# Side-chain replacements in a minibinder for Bradyrhizobium holo-ACP synthase

Target, holo-ACP synthase from Bradyrhizobium: MKRRGIRYLERLFTANEIDAGTNRRDAAGFFARRFAAKEACAKALGTGITGRVGWHDIDISTDGLGAPKIALSGGALRRARRLAPKDSKISAHVSFTTARGICLAIVVVEATAVSIERIS

Starting minibinder, 89 residues: MKEKFRIPGFAIFYLPESKDLSEEERLKNIPELAAELLSKFFPPEVVEKFKEEVEKNNKKSFSFDYENESFSFELKDGEVTLFFKEKEQ

Folding the sequences together gives this model.
């Protein structure tokens, strides 16, 4: 079950995510939370995980304080920009929680208008 | 206002240890977890309204509006779904 399991992870998760999670005592929970977060992101984008928004377009990491972070690239970022007003800075935020084996995640995709006073 | 445009999405994943939980046990825990997550991104008024609707509807399925937004919660076939959409005027 050794090599088949790692190929499955590689289909869903980035190398950074796999490196961060593989040797953890709670590896199952680690990946479950990130799976839920990627699904939440896909729901925010309105597409699901499709040919245009792939699993690897969404990267879940932690900062130096352990807070979860989410980064969009490729098709996910392009979709976010299509939804947002033109000339917006795109950011995304993630939170998740687990109890009794139930993982919930929320992702918020934000577009902040570029200041007209700075740009015009 | 600091945020000009935002789109949330929710998702849930069940780990193997949750497969022994009954639908009623899931119903007891999921709304509390959802309220916790909502509080990180939405005003207390939204979170309070969510909690009120959970109690009023016996934790089954409901929706409510807050300003220009619509929120819904649904339990179906042992699976819980949370929805959010921007309401059109």
């Amino acid at each position: 079950m050794k090599r088949r399991g790692i190929r499955y992870l590689e289909r869903l998760f980035t190398a950074n995510e796999i490196d961060a999670g593989t040797n953890r005592r709670d590896a199952a929970g680690f990946f479950a939370r990130r799976f839920a977060a990627k699904e939440a992101c896909a729901k925010a984008l309105g597409t699901g995980i499709t040919g245009r928004v792939g699993w690897h377009d969404i990267d879940i990491s932690t900062d130096g304080l352990g807070a979860p972070k989410i980064a969009l690239s490729g098709g996910a970022l392009r979709r976010a920009r299509r939804l947002a007003p033109k000339d917006s800075k795109i950011s995304a935020h993630v939170s998740f929680t687990t109890a009794r084996g139930i993982c919930l995640a929320i992702v918020v995709v934000e577009a902040t208008a570029v200041s007209i006073e700075r740009i015009s | 206002m600091k945020e000009k445009f935002r789109i949330p999405g929710f998702a849930i994943f069940y780990l193997p240890e949750s497969k022994d939980l009954s639908e009623e046990e899931r119903l007891k825990n999921i709304p509390e977890l959802a309220a916790e997550l909502l509080s990180k991104f939405f005003p207390p008024e939204v979170v309070e309204k969510f909690k009120e609707e959970v109690e009023k509807n016996n934790k089954k399925s409901f929706s409510f509006d807050y300003e220009n937004e619509s929120f819904s919660f649904e339990l179906k076939d042992g699976e819980v779904t949370l929805f959010f959409k921007e309401k059109e005027q």

The site combined a target sheet, running from His93 to Ala113 and turning at Arg100 and Gly101, with a helical face from Ala28 to Ala44 and a patch around Leu83 and Pro85. The binder's first strand paired with the edge of that sheet, while its second helix lay across the sheet's face.

All structures and binding effects here were computed, and would need confirming by experiment. Each mutant was compared with the parent, meaning the best design up to that point.

## F5I, S18L and L37K

Binder Phe5 lay against target Leu83, Ala84, Pro85 and Ala111, Ser18 against Gly101, and Leu37 across Ser95 to Thr97 and Leu104 to Ile106. Replacing them was predicted to diminish binding sharply. Ile5 kept Pro85 and its backbone bond, and Leu18 made little contact. Lys37 hydrogen-bonded to target Ser95 but lost Ala105 and Ile106. Putting a charge on this largely nonpolar surface was a plausible cost.

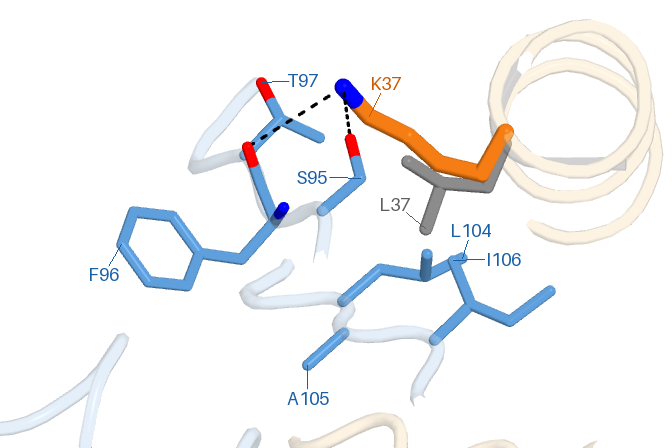
L37K beside target Ser95 to Thr97 and Leu104 to Ile106, with the old side chain gray, the new one orange and target residues blue. The close-ups each come from a single predicted structure, whose polar contacts are dashed; the text follows the consensus of the predictions, so the two can differ.

## R6I, L33E and E36Y

The binder's Arg6 rested on target Val108 and Glu110, Leu33 covered Thr97, Ala99, Ile102 and Leu104, and Glu36 grazed Thr97. This mutant was a poorer predicted binder. Ile6 lost Glu110, and Tyr36 found no stable partner. Glu33 hydrogen-bonded to target Thr97 but let go of Ile102 and Leu104, suggesting that a polar bond was poor compensation for hydrophobic cover.

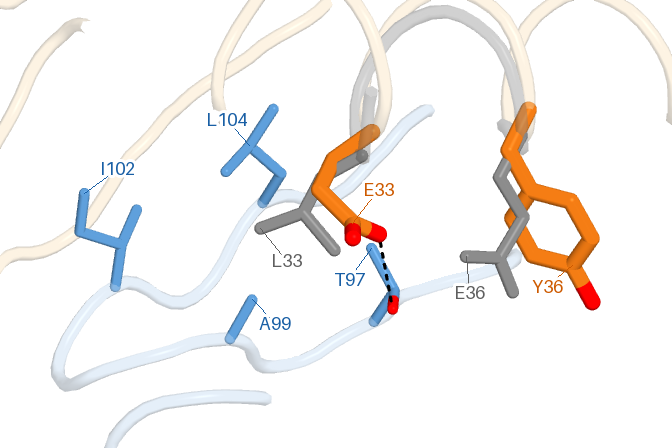
L33E and E36Y with target Thr97, Ala99, Ile102 and Leu104.

## G9A, F10S and I12A

In the binder's first strand, Gly9 made a backbone bond to target Val107, Phe10 leaned on Ile106, and Ile12 met Ile102 and Leu104. The replacements were predicted to be harmful. Ala9 gained target Ala44 and Ser10 still reached Ile106, but Ala12 only brushed the sheet. Shrinking two large hydrophobic side chains probably outweighed the added methyl.

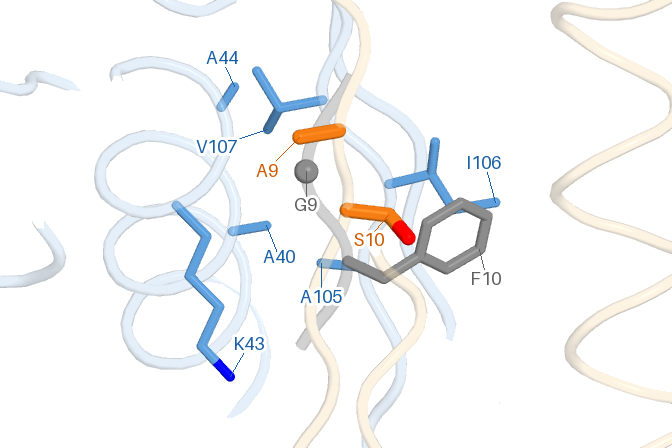
G9A and F10S with target Ala40, Lys43, Ala44 and Ala105 to Val107.

## I7L, N29T and L33M

Binder Ile7 sat between target Ala44 and Leu83, Asn29 skimmed Arg100 and Ile102, and Leu33 covered the sheet near its turn. Together the replacements were predicted to boost binding, and all were carried forward. Leu7 preserved the old contacts, Thr29 hydrogen-bonded to target Arg100, and Met33 added Thr98 while retaining Ile102 and Leu104. Flexible, nonpolar methionine may have suited this patch, though its share of the gain was not isolated.

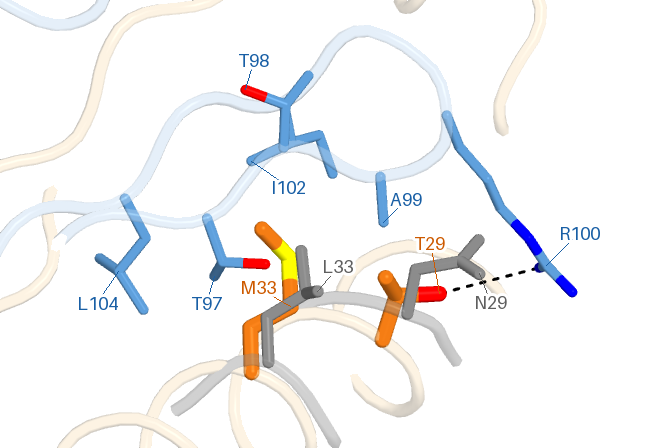
L33M and N29T with target Thr97 to Arg100, Ile102 and Leu104.

## R6Q, S18L and E79L

In the parent, Arg6 touched target Val108 and formed a salt bridge with Glu110, Ser18 met Gly101, and Glu79 lay at the fringe of Lys43. The mutant was predicted to destabilize the complex severely. It could not be placed reliably on the target, so its contacts offered no explanation. Removing arginine's charge was one possible cause.

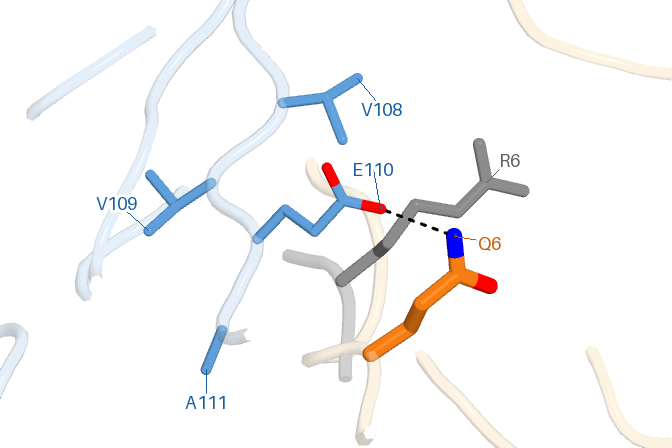
R6Q with target Val108 to Ala111.

## F5V, G9A and K40I

Binder Phe5 covered target Leu83 to Pro85 and Ala111, Gly9 offered only its backbone to Val107, and Lys40 hardly reached Ser95. The result was a better predicted binder and became the parent. Val5 kept just Pro85 and the backbone bond to Ala111, while Ile40 remained marginal. Ala9 reached target Lys43 and Ala44, perhaps filling space that glycine had left. Elsewhere, binder Glu3 and Val80 made backbone bonds to target Ala113 and Lys43 respectively, and Glu25 paired with Arg100.

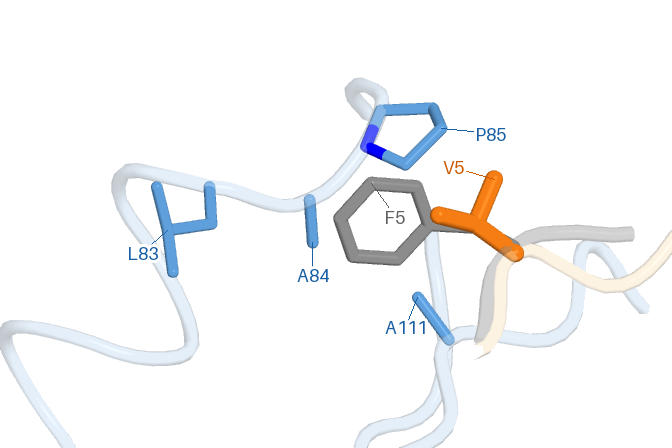
F5V with target Leu83, Ala84, Pro85 and Ala111.

## K2G, R6G and E17I

The binder's Lys2 touched target Thr112, Arg6 lay on Val108 and Glu110, and Glu17 grazed Arg100 and Gly101. These replacements were predicted to be very harmful. Both glycines made scant contact. Ile17 engaged target Gly101 to Cys103, but the binder shifted, and Ala9 took over Leu7's backbone bond to target Val109. Glycine, a poor strand former, may have let the pairing slip at position 6.

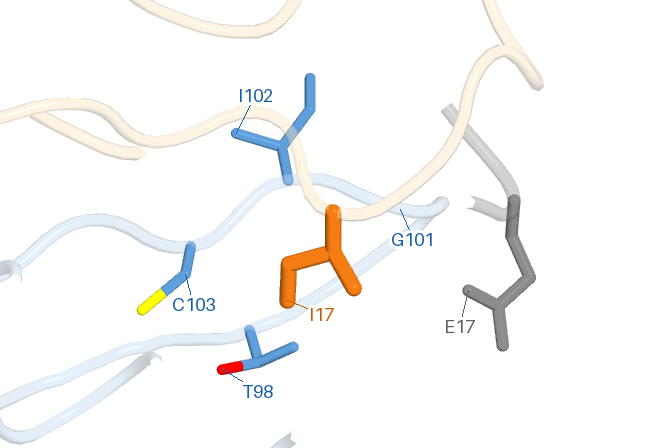
E17I with target Thr98 and Gly101 to Cys103, the old binder overlaid on the new pose.

## F10S and A11V

Binder Phe10 covered target Leu104 and Ile106. Its neighbor Ala11 faced the other way, toward helical Ala36, Glu39 and Ala40, and bonded through its backbone to Ala105. Predicted binding was greatly diminished. The two positions traded sides, with Ser10 contacting target Ala40 and Lys43 and Val11 facing the sheet, while Ala9 lost its bond to Val107. The original strand register apparently depended on a large residue followed by a small one.

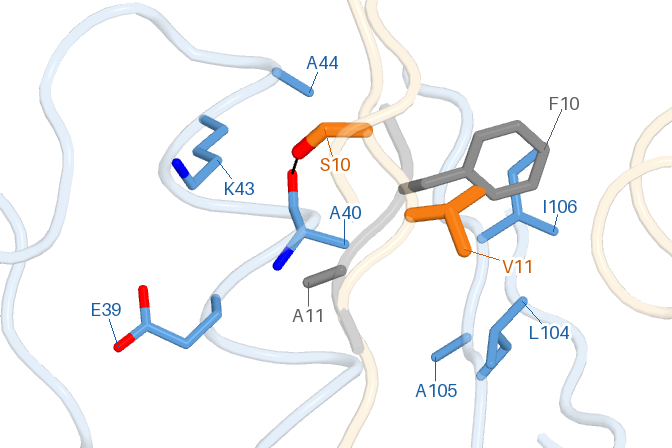
A11V and F10S with target Glu39, Ala40, Lys43, Ala44 and Leu104 to Ile106.

## V5F, F10S and I12E

The parent's Val5 touched target Pro85, while Phe10 and Ile12 together covered Ile102, Leu104 and Ile106. The mutant was predicted to destabilize the complex. Phe5 recovered the broader contact around target Leu83, but Ser10 kept only a backbone bond to Lys43, and Glu12 sat loosely. Uncovering the hydrophobic sheet likely cost more than the restored ring could repay.

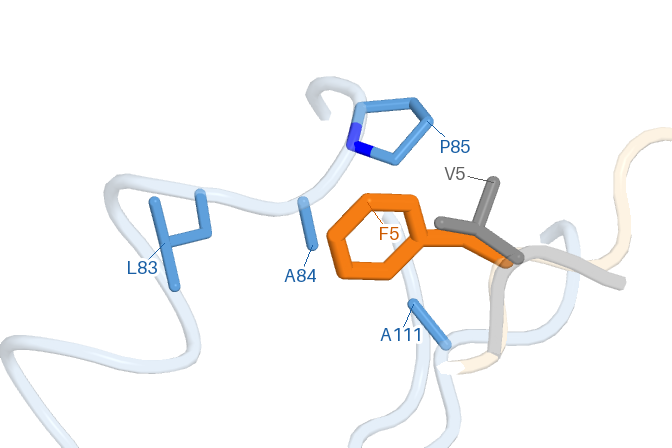
V5F with target Leu83, Ala84, Pro85 and Ala111.

## R6I, F10V and E79R

Binder Arg6 met target Val108 and Glu110, Phe10 met Leu104 and Ile106, and Glu79 now formed a salt bridge with Lys43. A poorer predicted binder resulted. Val10 retained both partners, but Ile6 made only glancing contact and Arg79 had none that persisted. Reversing the charge beside target Lys43 may have hurt, as may the smaller side chains at 6 and 10.

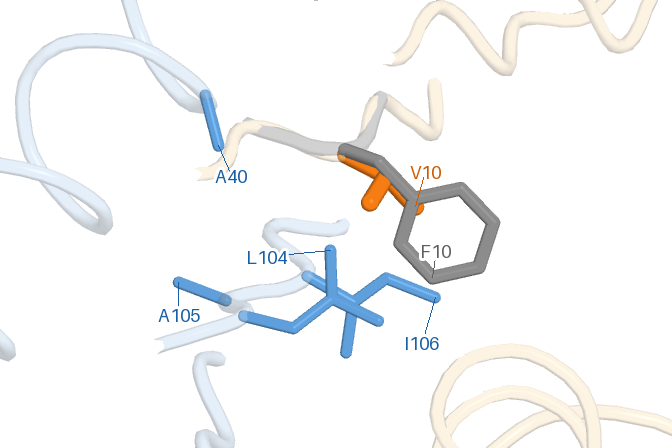
F10V with target Ala40 and Leu104 to Ile106.

## F13Y, L37F and E79R

The binder's Phe13 nestled against target Ala32 and Phe35, Leu37 spanned both strands around Phe96 and Ala105, and Glu79 paired with Lys43. The combination was predicted to be strongly harmful. No dependable bound arrangement emerged, leaving the cause open. Crowding by the added hydroxyl or the new ring was conceivable, as was repulsion between Arg79 and target Lys43.

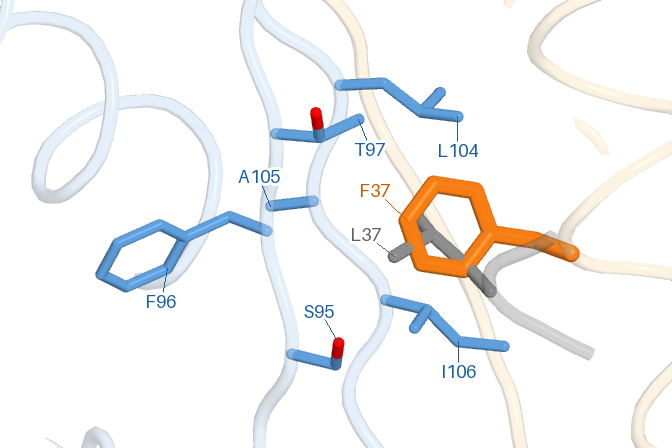
L37F with target Ser95 to Thr97 and Leu104 to Ile106.

## A9D and I40V

Binder Ala9 lay against target Lys43 and Ala44, and Ile40 only skimmed Ser95. This pair was predicted to stabilize the complex and was carried forward. Asp9 kept alanine's contacts and added a salt bridge to target Lys43, which also gained hydrogen bonds from binder Thr81 and the Phe10 backbone. Val40 settled onto target Ser95. The polar network around the lysine was a likely source of the gain, although valine may have contributed.

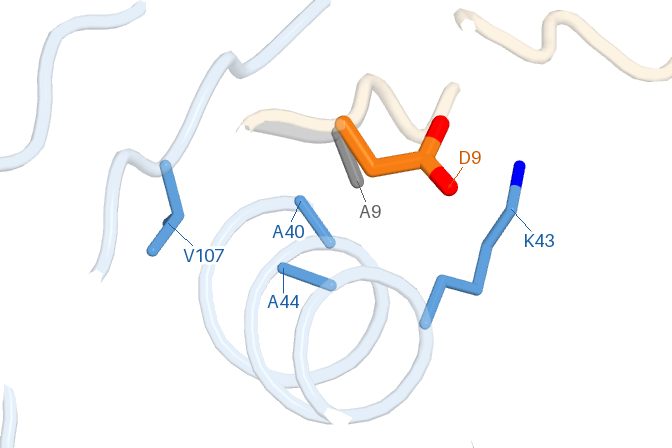
A9D with target Ala40, Lys43, Ala44 and Val107.

## K2Y, P8T and D9E

In the new parent, Lys2 had no lasting partner, Pro8 grazed target Ala44, Val107 and Val108, and Asp9 bridged to Lys43. The replacements were predicted to diminish binding. Tyr2 made little contact, and Thr8 reached target Ile106 and Val108. Glu9 kept the charge but lost the salt bridge, and binder Val80 and Thr81 also released target Lys43. The extra methylene probably misplaced the carboxylate.

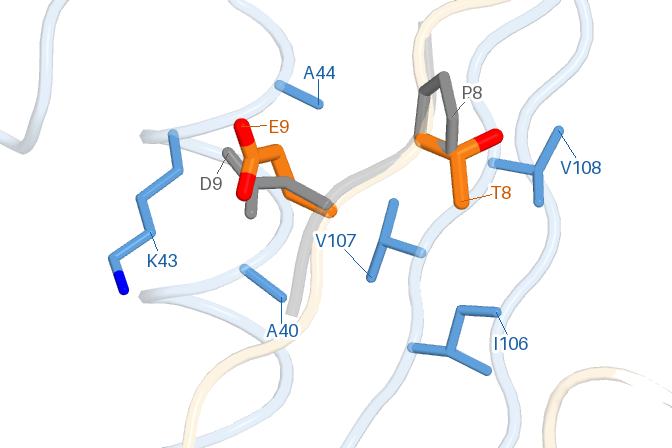
D9E and P8T with target Ala40, Lys43, Ala44 and Ile106 to Val108.

## P8A, D9A and I12L

Binder Pro8 made only light contact, Asp9 paired with target Lys43, and Ile12 touched Ile102 and Leu104. This set was predicted to be harmful. Ala8 met target Val108, but Leu12 lost Ile102. With alanine back at 9, the salt bridge disappeared along with the bonds from binder Phe10 and Thr81, consistent with aspartate organizing the group around Lys43.

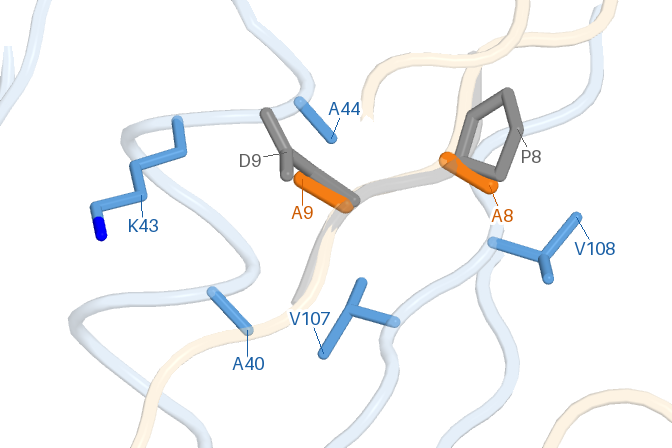
D9A and P8A with target Ala40, Lys43, Ala44, Val107 and Val108.

## P8A, F10S and A11V

The parent's Pro8 skimmed target Val108, Phe10 covered Leu104 and Ile106, and Ala11 fitted against the helix. The mutant was a much poorer predicted binder. Ala8 touched target Val108, and this time Val11 still faced the helix and bonded to Ala105. However, binder Ser10 and Ile12 both lacked contact with target Leu104, and Val80 and Thr81 lost Lys43. Thinner packing therefore seemed costly even with the register intact.

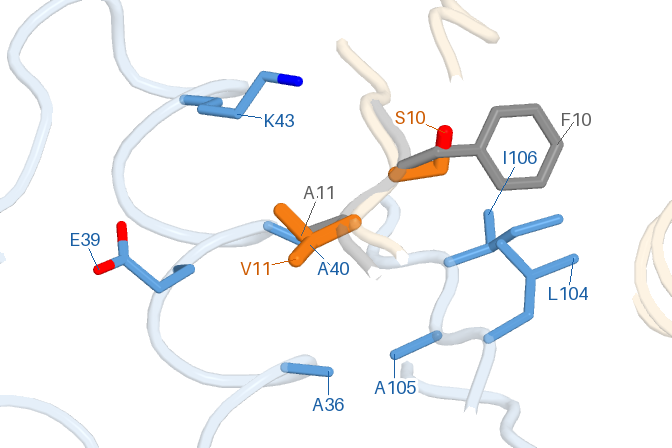
A11V and F10S with target Ala36, Glu39, Ala40, Lys43 and Leu104 to Ile106.

## D9A and F10S

Binder Asp9 held target Lys43 and paired with the Val107 backbone, while Phe10 rested on Leu104 and Ile106. Replacing both was predicted to destabilize the complex markedly. Ala9 kept only target Ala44, Ser10 bonded to the Val107 backbone, and Ala11 lost its bond to Ala105. Since alanine at 9 had supported the usual pairing before, losing the phenylalanine was the likelier cause of this disruption.

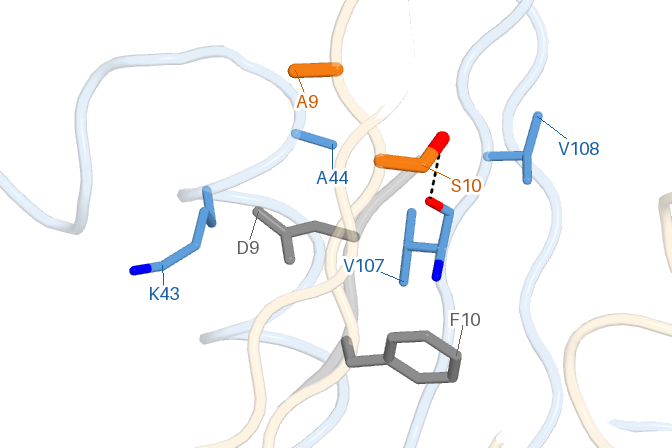
F10S and D9A with target Lys43, Ala44, Val107 and Val108, the old binder overlaid on the new pose.

## E3K, V5G and L7F

The binder's Glu3, Val5 and Leu7 made backbone bonds to target Ala113, Ala111 and Val109 respectively. Val5 also touched Pro85, and Leu7 touched Ala44 and Leu83. The mutant was predicted to diminish binding. Phe7 added packing on target Val109, but Gly5 lost Pro85, Lys3 disengaged, and binder Val80 and Thr81 released Lys43. The end of the strand may have frayed.

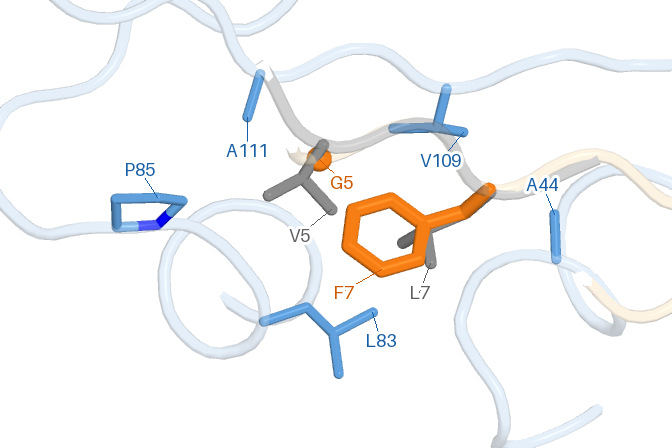
L7F and V5G with target Ala44, Leu83, Pro85, Val109 and Ala111.

## E17Q, S18R and E36R

Binder Glu17 lay loosely by target Arg100 and Gly101, Ser18 touched Gly101, and Glu36 touched Thr97. The replacements were predicted to be highly harmful. None of the new residues made firm contact, and distant Asp9 lost its bonds to target Lys43 and Val107. Added positive charge near target Arg100 may have been unfavorable, but the local contacts did not explain the distant losses.

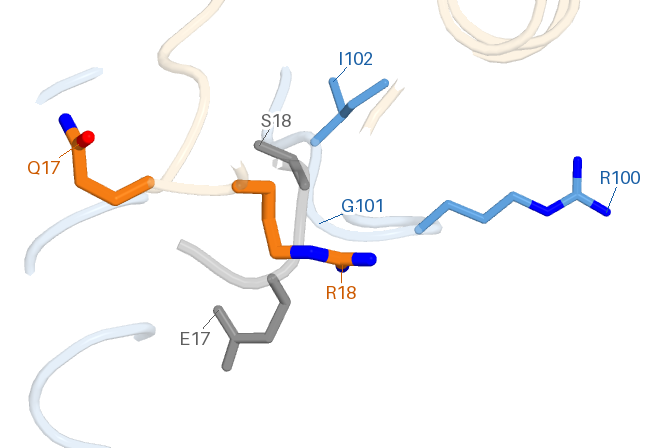
S18R and E17Q with target Arg100, Gly101 and Ile102.

## F10S, A11V and L15S

Binder Phe10 faced the target sheet and Ala11 the helix, while Leu15 lay among Ala28, Ala32, Gly101 and Cys103, bonding to the Gly101 backbone. This was a far poorer predicted binder. The pose moved, with Ser10 bonding to target Val107, Val11 meeting Ala40 and Lys43, and Ser15 bonding to Cys103. Asp9 lost its salt bridge. Removing two hydrophobic anchors probably let the strand slide.

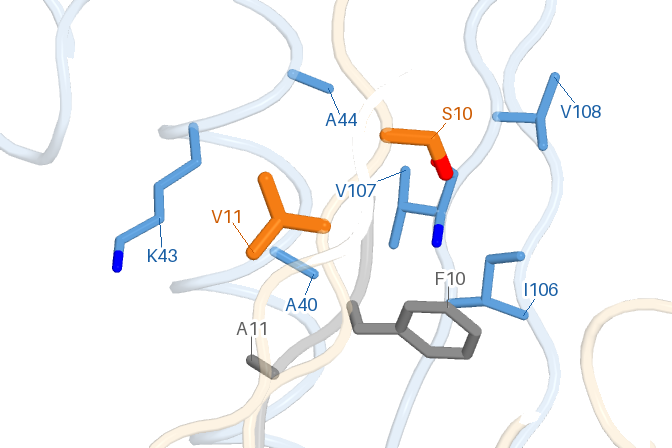
A11V and F10S with target Ala40, Lys43, Ala44 and Ile106 to Val108, the old binder overlaid on the new pose.

## The design and its site

The best design overall was the A9D and I40V mutant: MKEKVRLPDFAIFYLPESKDLSEEERLKTIPEMAAELLSVFFPPEVVEKFKEEVEKNNKKSFSFDYENESFSFELKDGEVTLFFKEKEQ

Relative to the start, it carried F5V, I7L, G9D, N29T, L33M and K40V. It was a much better predicted binder, with a confidently modelled interface.

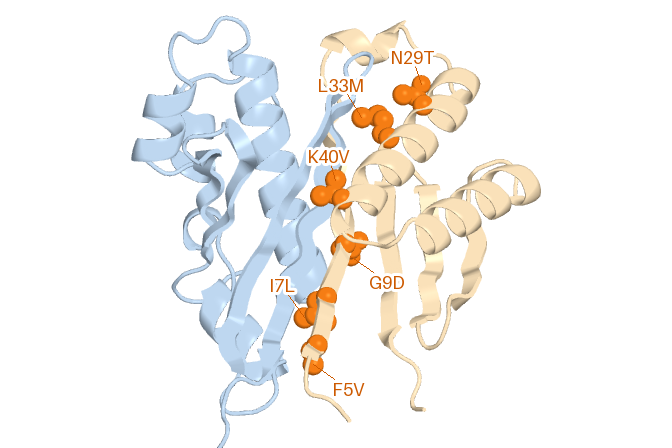
The final complex, with the target pale blue, the binder pale orange and side chains that differed from the start as orange spheres.

The predictions favored a binder strand paired in register along the target sheet, from Ala113 to Gly101, through binder residues 3 to 15. Toward the target helices, they favored leucine at 7, small alanine at 11, and hydrophobic Phe13 and Leu15, with valine sufficient at 5. Over target Ile102, Leu104 and Ile106, they favored nonpolar cover from binder Phe10, Ile12, Met33, Leu37 and Phe41. The preferred charges were complementary ones: binder Asp9 at target Lys43, Arg6 at Glu110 and Glu25 at Arg100.

Because replacements always came in groups, these preferences remained inferences. The predictions argued against serine at 10, especially with valine at 11, against glycine at 5 or 6, and against charges at 12, 33 or 37. They also disfavored a longer acid at 9, and new positive charges near target Lys43 or Arg100.